Designing a minibinder for a clostridial acyl carrier protein

The target is an acyl carrier protein from Clostridia, a member of the family that carries growing acyl chains during fatty acid synthesis. Its site is mostly helical and strongly acidic, with exposed hydrophobic side chains among the charges.

Target sequence: MVLEKVKAILSEQFDVEEDSITPDTNLSEDLEADSLDVVDLLMSIEDEFEIEVPDEEIENIKTVDQLVKYIEANMK

Starting binder, 76 residues: PSFDDLTPAEQAIVRRTLARIVRLIYRLMPEENAPLSGTPEGERLYRGLPPRVRPRVERLRQKLVEMVFRRRRAAQ

Predicted starting complex, target first:
């Protein structure tokens, strides 16, 4: 499940409980991710799902749900 | 594992990915800690990073090395 893997990655990176992460969780506002944290997260996501996220899409991803939906649309 | 423990192909992956990561950091940090413009080509990506972000980028580099290394082990 993409959501579950994303929650595990976020839990490890931001040191929060997986159960505290929901699709509505905002990366910058709720997890206090800065630009480097977003790049770090991107690196983990691309490795886990073997996808590439275009630079322009990175700026559009603000919530867990948006990230999960992008991954689902691009993974094979 | 260290960078030198990787195969040449894996090292190439790390170099390309790190260059992209640094480029993204510059893009996402547009005004404040921009690299020095007009410097010789030899002061590229890494040297242009602000001192406060270099340790975080180095940690990302090490994480990338570990991910690439782990990918090889998982394929076995």
């Amino acid at each position: 499940m993409v959501l579950e893997k994303v929650k595990a990655i976020l839990s490890e990176q931001f040191d929060v409980e997986e159960d505290s992460i929901t699709p509505d969780t905002n990366l910058s506002e709720d997890l206090e991710a800065d630009s480097l944290d977003v790049v770090d997260l991107l690196m983990s996501i691309e490795d886990e799902f073997e996808i590439e996220v275009p630079d322009e899409e990175i700026e559009n991803i603000k919530t867990v749900d948006q990230l999960v939906k992008y991954i689902e649309a691009n993974m094979k | 594992p260290s960078f030198d423990d990787l195969t040449p192909a894996e090292q190439a992956i790390v170099r390309r990915t790190l260059a992209r990561i640094v480029r993204l950091i510059y893009r996402l940090m547009p005004e404040e800690n921009a690299p020095l413009s007009g410097t010789p080509e030899g002061e590229r990506l890494y040297r242009g990073l602000p001192p406060r972000v270099r340790p975080r980028v180095e940690r990302l580099r090490q994480k990338l090395v570990e991910m690439v290394f782990r990918r090889r082990r998982a394929a076995q």

The binder meets the site mainly through helices 1 and 3. Every structure and outcome here is computed, and none has been tested experimentally. Mutations always refer to the binder, and each trial starts from, and is compared with, the best design so far.

1. Q: In helix 1, the binder's R20 forms salt bridges with target E46 and D55 and a hydrogen bond to the backbone of target V53. What does R20Q do? A: Predicted affinity falls sharply, and no reliable bound structure emerges. Glutamine can form hydrogen bonds, but it is shorter and neutral, so it probably cannot replace arginine between these carboxylates.

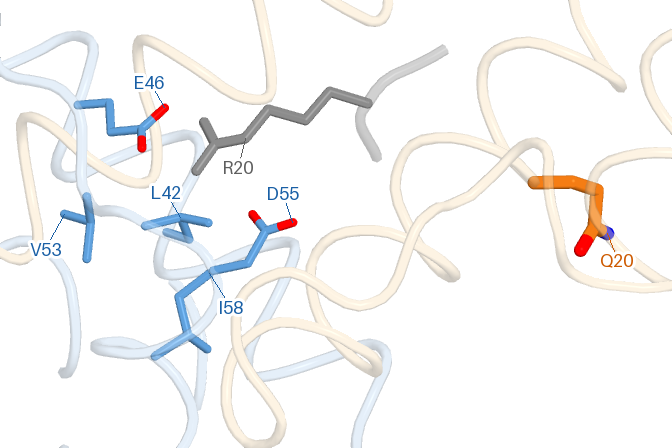
R20Q overlaid on the earlier pose near target E46, V53 and D55, with the old side chain gray, the new one orange and target residues blue. Dashes in these pictures mark polar contacts in a single prediction; some don't hold up in repeat predictions, and the text doesn't count them.

2. Q: The binder's loop residue E32 has no lasting target contact, while its V53, in helix 3, rests against target L36. How do E32L and V53I fare together? A: Predicted binding is improved, and both are carried forward. I53 still meets target L36, L32 makes no contact, and binder M29 now touches target S35. A larger hydrophobic group may fit L36 better, and removing a negative charge may suit an acidic partner.

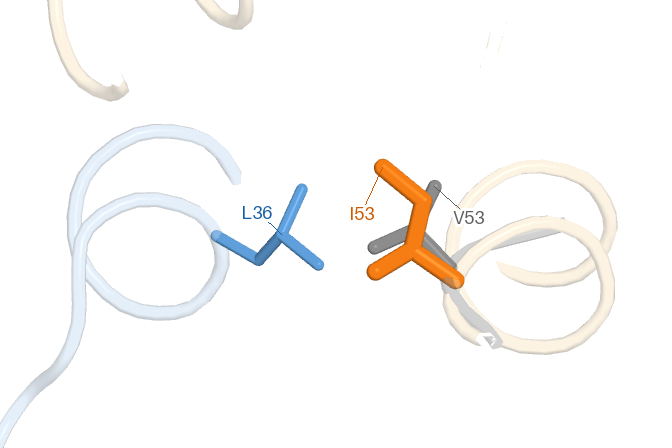
V53I beside target L36.

3. Q: Binder I25, in helix 1, lies against target L36, and binder L64, in helix 3, just grazes target M43. What follows from I25Q with L64N? A: The modelled interaction gets much weaker, with no dependable placement of the binder. Both mutations put polar amides near hydrophobic surface, a likely cost, although their effects cannot be separated.

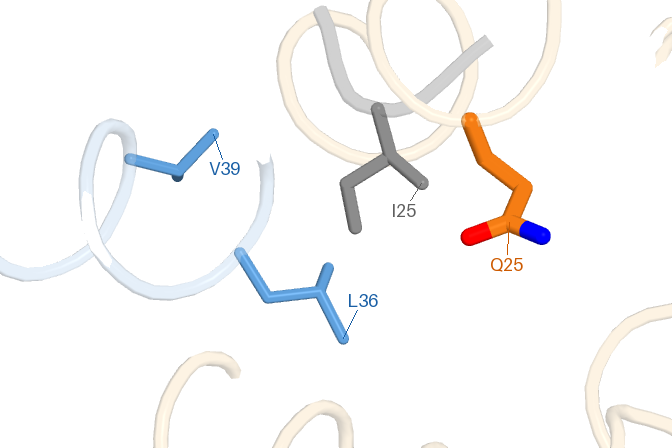
I25Q near target L36 and V39.

4. Q: In binder helix 1, R23 has no stable target contact, while R27 leans on target E59 and forms a salt bridge with it. What about R23K with R27D? A: The pair is computed to be strongly unfavorable, and the binding mode becomes uncertain. R23K preserves charge, so the likelier cause is R27D, which would set one carboxylate against another.

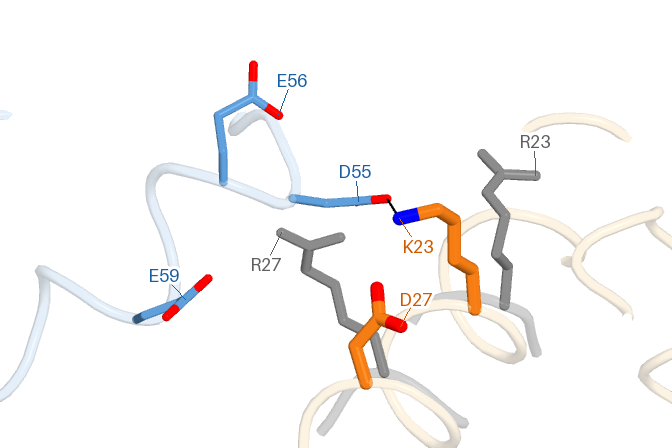
R27D and R23K with target D55, E56 and E59.

5. Q: Binder Y26, in helix 1, makes no persistent contact with the target. Does Y26F, which removes its hydroxyl, matter? A: The design ranks lower. F26 makes no lasting contact either, so the interface contacts do not explain the drop.

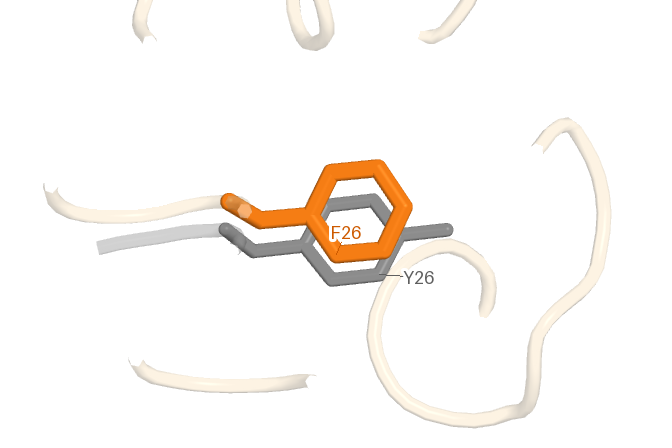
Y26F, with no target residue near enough to show.

6. Q: Binder R27 pairs with target E59, and binder L64 brushes target M43. What happens with R27A and L64F? A: Predicted binding is greatly reduced, and no convincing complex forms. Alanine cannot make the salt bridge, and phenylalanine may crowd its surroundings. Either could be responsible.

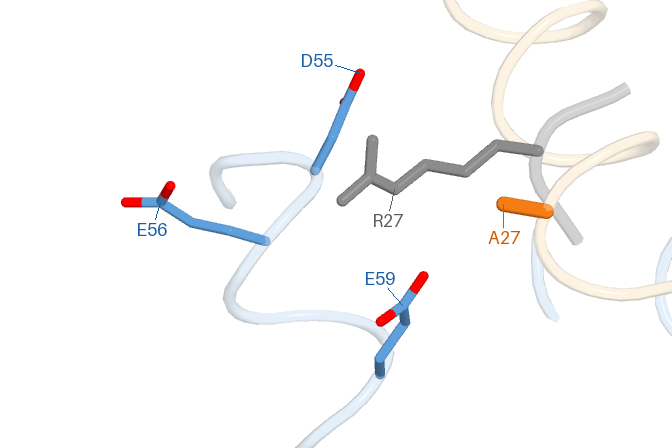
R27A near target D55, E56 and E59.

7. Q: Neither the binder's L32, in a loop, nor its E58, in helix 3, steadily touches the target. What comes of L32E with E58R? A: Predicted affinity falls. Neither new residue gains a contact, leaving the cause unclear. Restoring E32 may undo part of the gain in trial 2, but E58R clouds that comparison.

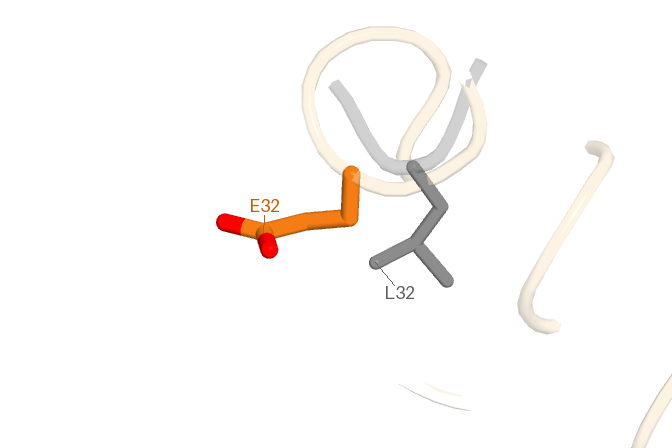
L32E, with no target residue within drawing distance.

8. Q: Binder R20 links target E46, D55 and the V53 backbone, and binder I25 meets target L36. How does R20I with I25T compare? A: It ranks far lower, without a trustworthy bound arrangement. Isoleucine offers none of arginine's polar bonds, which fits the result of trial 1. The smaller, more polar threonine may also cover L36 poorly.

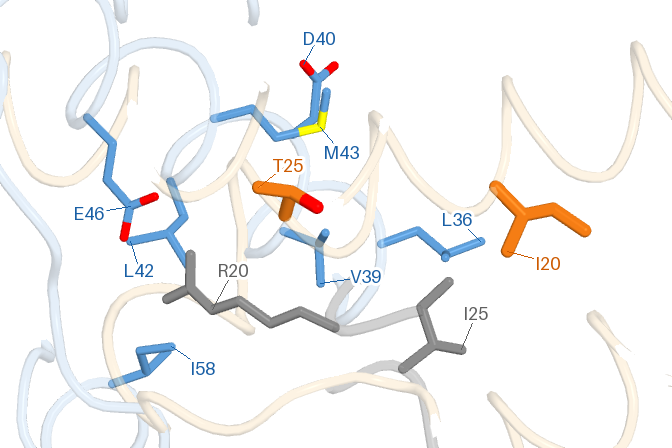
R20I and I25T overlaid on the earlier pose, near target L36, V39, M43 and E46.

9. Q: Binder R27 bridges to target E59, and the binder's loop residue M29 touches target S35. What is the effect of R27W with M29F? A: The modelled interaction gets far weaker, and the binder's position is unresolved. The rings may be too bulky here, and the salt bridge is forfeited. Every replacement of R27 has now fared badly, though always alongside another mutation.

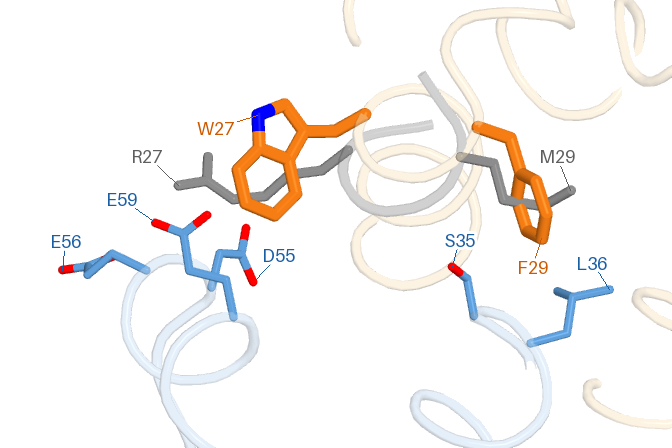
R27W and M29F near target S35, L36, D55 and E59.

10. Q: Binder R44, in helix 2, has no regular target contact, and binder M67, in helix 3, lies against target M43 and D47. What do R44E and M67I bring? A: Predicted affinity rises, and both join the best design so far. E44 makes no contact, and I67 keeps only target D47. Elsewhere, binder L24 and L60 gain target V39, and binder M29 gains target L36. The binder may sit more snugly on the hydrophobic patch, though neither mutation can be credited alone.

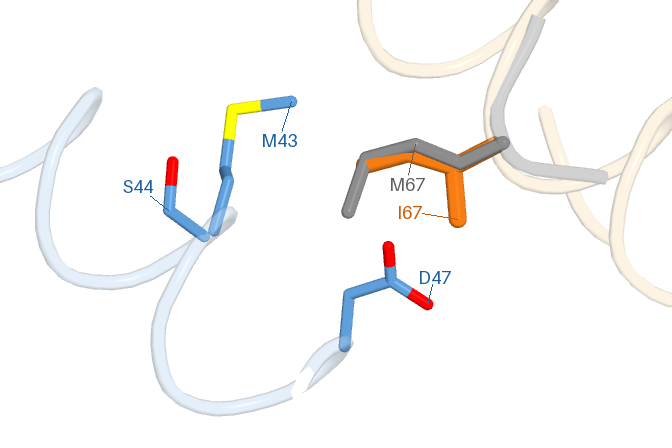
M67I near target M43, S44 and D47.

11. Q: In helix 1, binder I25 contacts target L36, while binder L28 rests on target V38 and makes a backbone hydrogen bond to target S35. What results from I25M with L28A? A: Predicted binding is much reduced. M25 retains L36, but A28 only skims S35, without the hydrogen bond or the V38 contact. Binder L60 also loses target V39. Leucine's bulk probably helps seat this end of the helix.

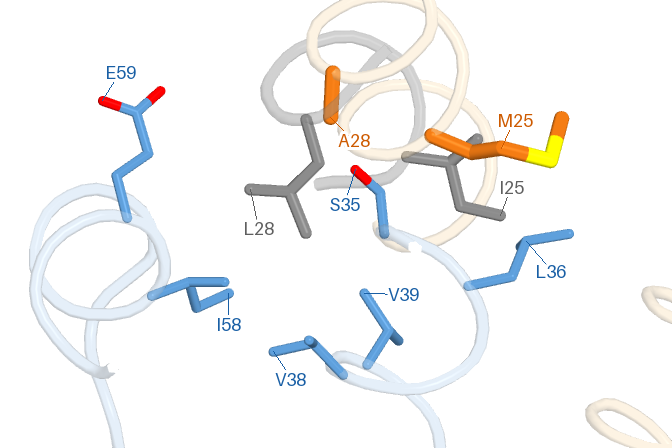
L28A and I25M near target S35, L36, V38 and V39.

12. Q: In helix 3, binder I67 presses against target D47, and binder R70 forms a salt bridge with it. Where do I67V and R70A leave the design? A: It ranks much lower. V67 still touches D47, but A70 has no partner. Binder L28 gains target S35, while the hydrophobic contacts acquired in trial 10 disappear. Both the lost salt bridge and looser packing may contribute.

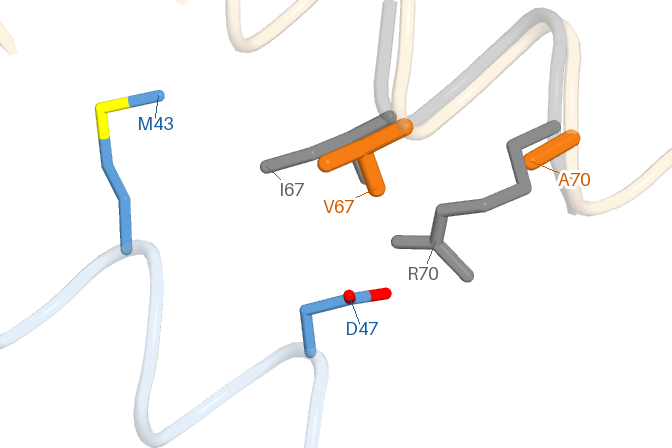
I67V and R70A near target M43 and D47.

13. Q: Binder L60, in helix 3, nestles against target V39, D40 and M43. What does L60K do? A: It is computed to be highly unfavorable, and no credible pose remains. Lysine might seem to suit D40, but it would probably bury its charge against V39 and M43. Even on an acidic target, this position appears to need a hydrophobic side chain.

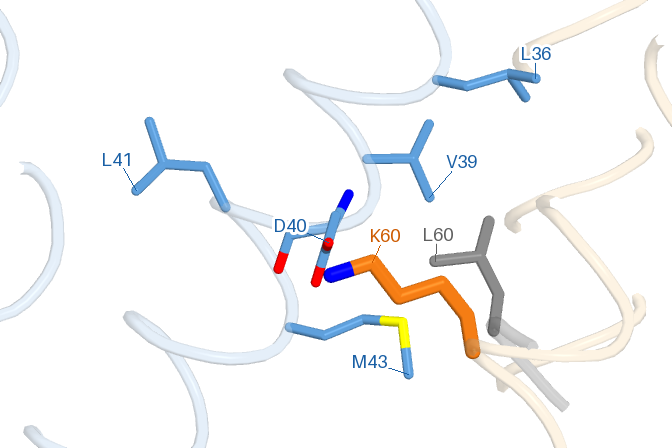
L60K overlaid on the earlier pose, near target V39, D40 and M43.

14. Q: Binder I21, in helix 1, touches target V39 and M43, and binder R70 pairs with target D47. How do I21M and R70Y perform? A: The modelled interaction gets weaker. M21 keeps both neighbors, but Y70 loses D47. Binder I25, L28 and L64 gain target V39, S35 and M43, respectively, while binder M29 loses target L36 and binder L60 loses target V39. The reshuffled packing apparently does not make up for the salt bridge.

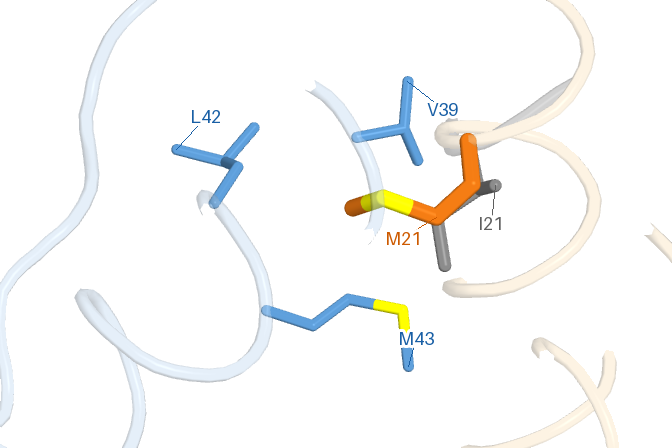
I21M near target V39, L42 and M43.

15. Q: Binder L28 sits against target V38, with its backbone hydrogen-bonded to target S35. What happens with L28Y? A: Predicted affinity falls steeply, and the complex cannot be modelled with confidence. Tyrosine is probably too large or too polar for this spot. Together with trial 11, this suggests a preference for a medium-sized aliphatic side chain.

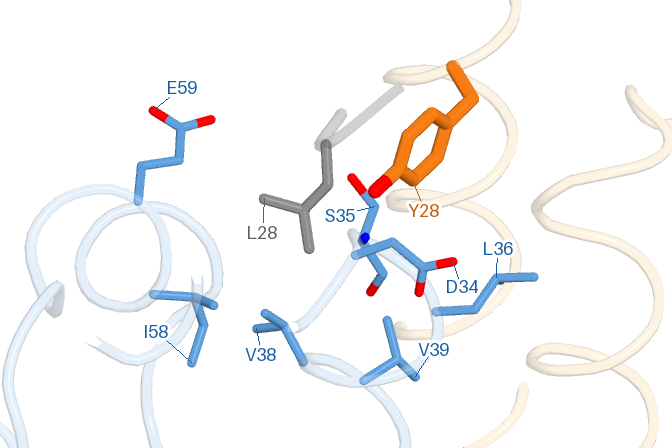
L28Y overlaid on the earlier pose, near target S35, V38, V39 and I58.

16. Q: In helix 3, binder K63 forms a salt bridge with target D40, hydrogen-bonds to its backbone and to target S44, and lies along target M43. Binder R71 bridges to target D47. What about K63L with R71E? A: Predicted binding is severely reduced, with no settled binding mode. Leucine cannot make lysine's polar bonds, and glutamate would be expected to repel D47. Their individual costs are unknown.

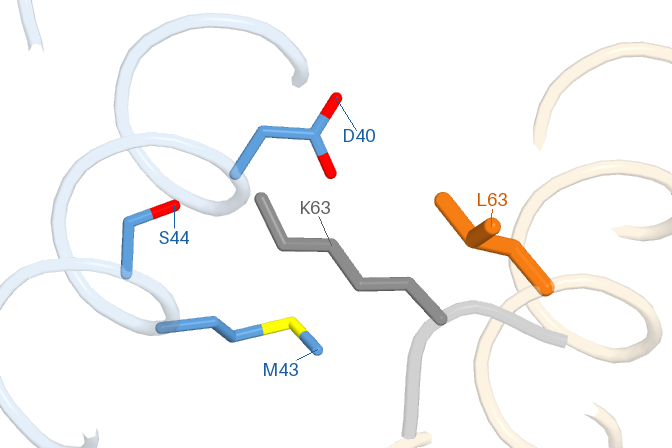
K63L near target D40, M43 and S44.

17. Q: Binder L60 covers target V39, D40 and M43, and binder I67 touches target D47. What does shortening both, with L60V and I67V, do? A: The design ranks far lower and has no well-defined pose. Valine is hydrophobic but may not reach across the patch that L60 covers. I67V could share the blame.

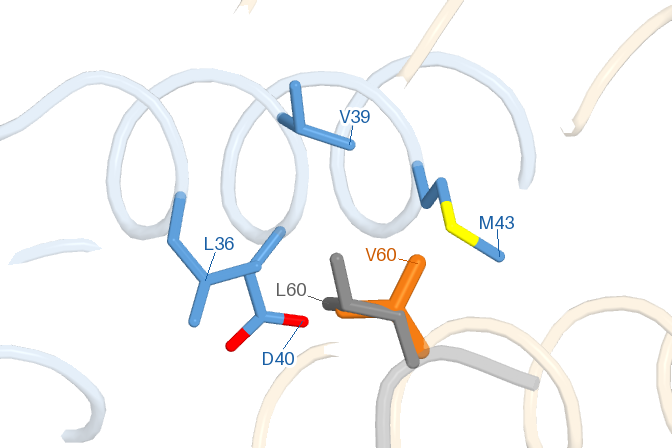
L60V near target V39, D40 and M43.

18. Q: Binder L18, in helix 1, has no sustained target contact. What is the effect of L18F? A: Predicted affinity rises, and the mutation is kept. F18 makes no contact either, while binder I21 loses target V39 and binder K63 loses its hydrogen bond to the backbone of target D40. These contacts do not explain the gain; better packing within the binder is one possibility.

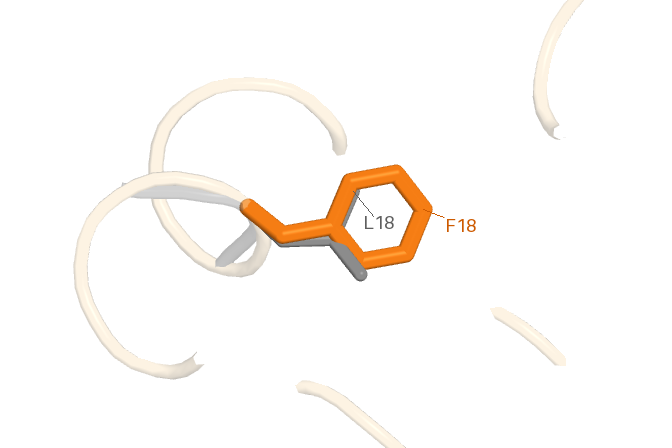
L18F, with no target residue close enough to appear.

19. Q: In helix 3, binder R56 forms salt bridges with target D34 and D37 and lies against target L36, while binder I67 meets target D47. How do R56M and I67V fare? A: The modelled interaction gets much weaker. M56 keeps L36 but loses the salt bridges, and V67 keeps D47. Binder I21 regains target V39 as binder L24 loses it. The missing charge is a likely cause, although I67V has accompanied large drops before and is never tested alone.

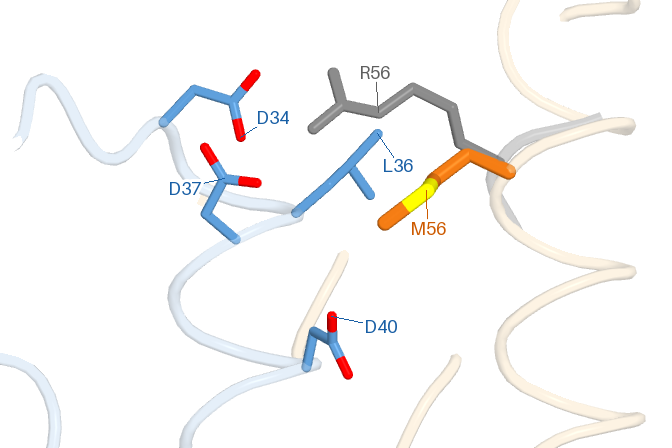
R56M near target D34, L36 and D37.

The best design overall comes from trial 18 and carries L18F, E32L, R44E, V53I and M67I. It ranks far higher than the start, and its predicted interface is confident.

Final sequence: PSFDDLTPAEQAIVRRTFARIVRLIYRLMPELNAPLSGTPEGEELYRGLPPRIRPRVERLRQKLVEIVFRRRRAAQ

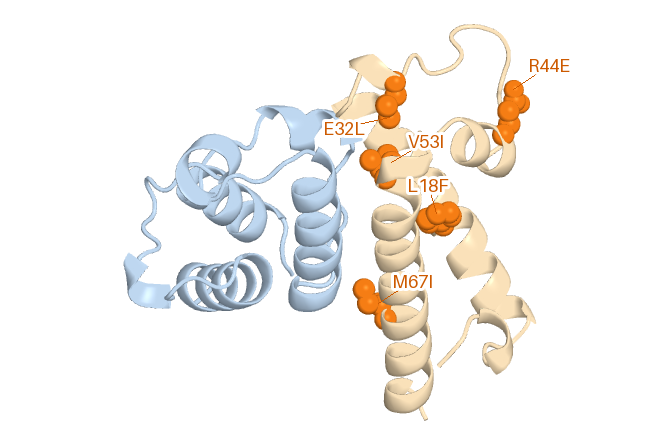
The final complex, with the target pale blue, the binder pale orange and side chains that differ from the start as orange spheres.

The predictions favor a binder that covers the target's hydrophobic patch of L36, V38, V39 and M43 with aliphatic side chains. The clearest cases are leucines at binder positions 28 and 60, with binder I21, L24, I25, M29 and I53 completing the cover and binder I67 resting on target D47.

Around that patch, they favor long, positively charged side chains: binder R20 for target E46 and D55, R27 for target E59, R56 for target D34 and D37, K63 for target D40, and R70 and R71 for target D47. Only R20 is tested alone, so the evidence for the others is less direct. Away from the contacts, the predictions also prefer phenylalanine at binder position 18 and tyrosine at 26. They argue against neutralizing or reversing the interface charges, placing charged or polar groups on the hydrophobic patch, shrinking the side chains that cover it, or putting tyrosine at binder position 28.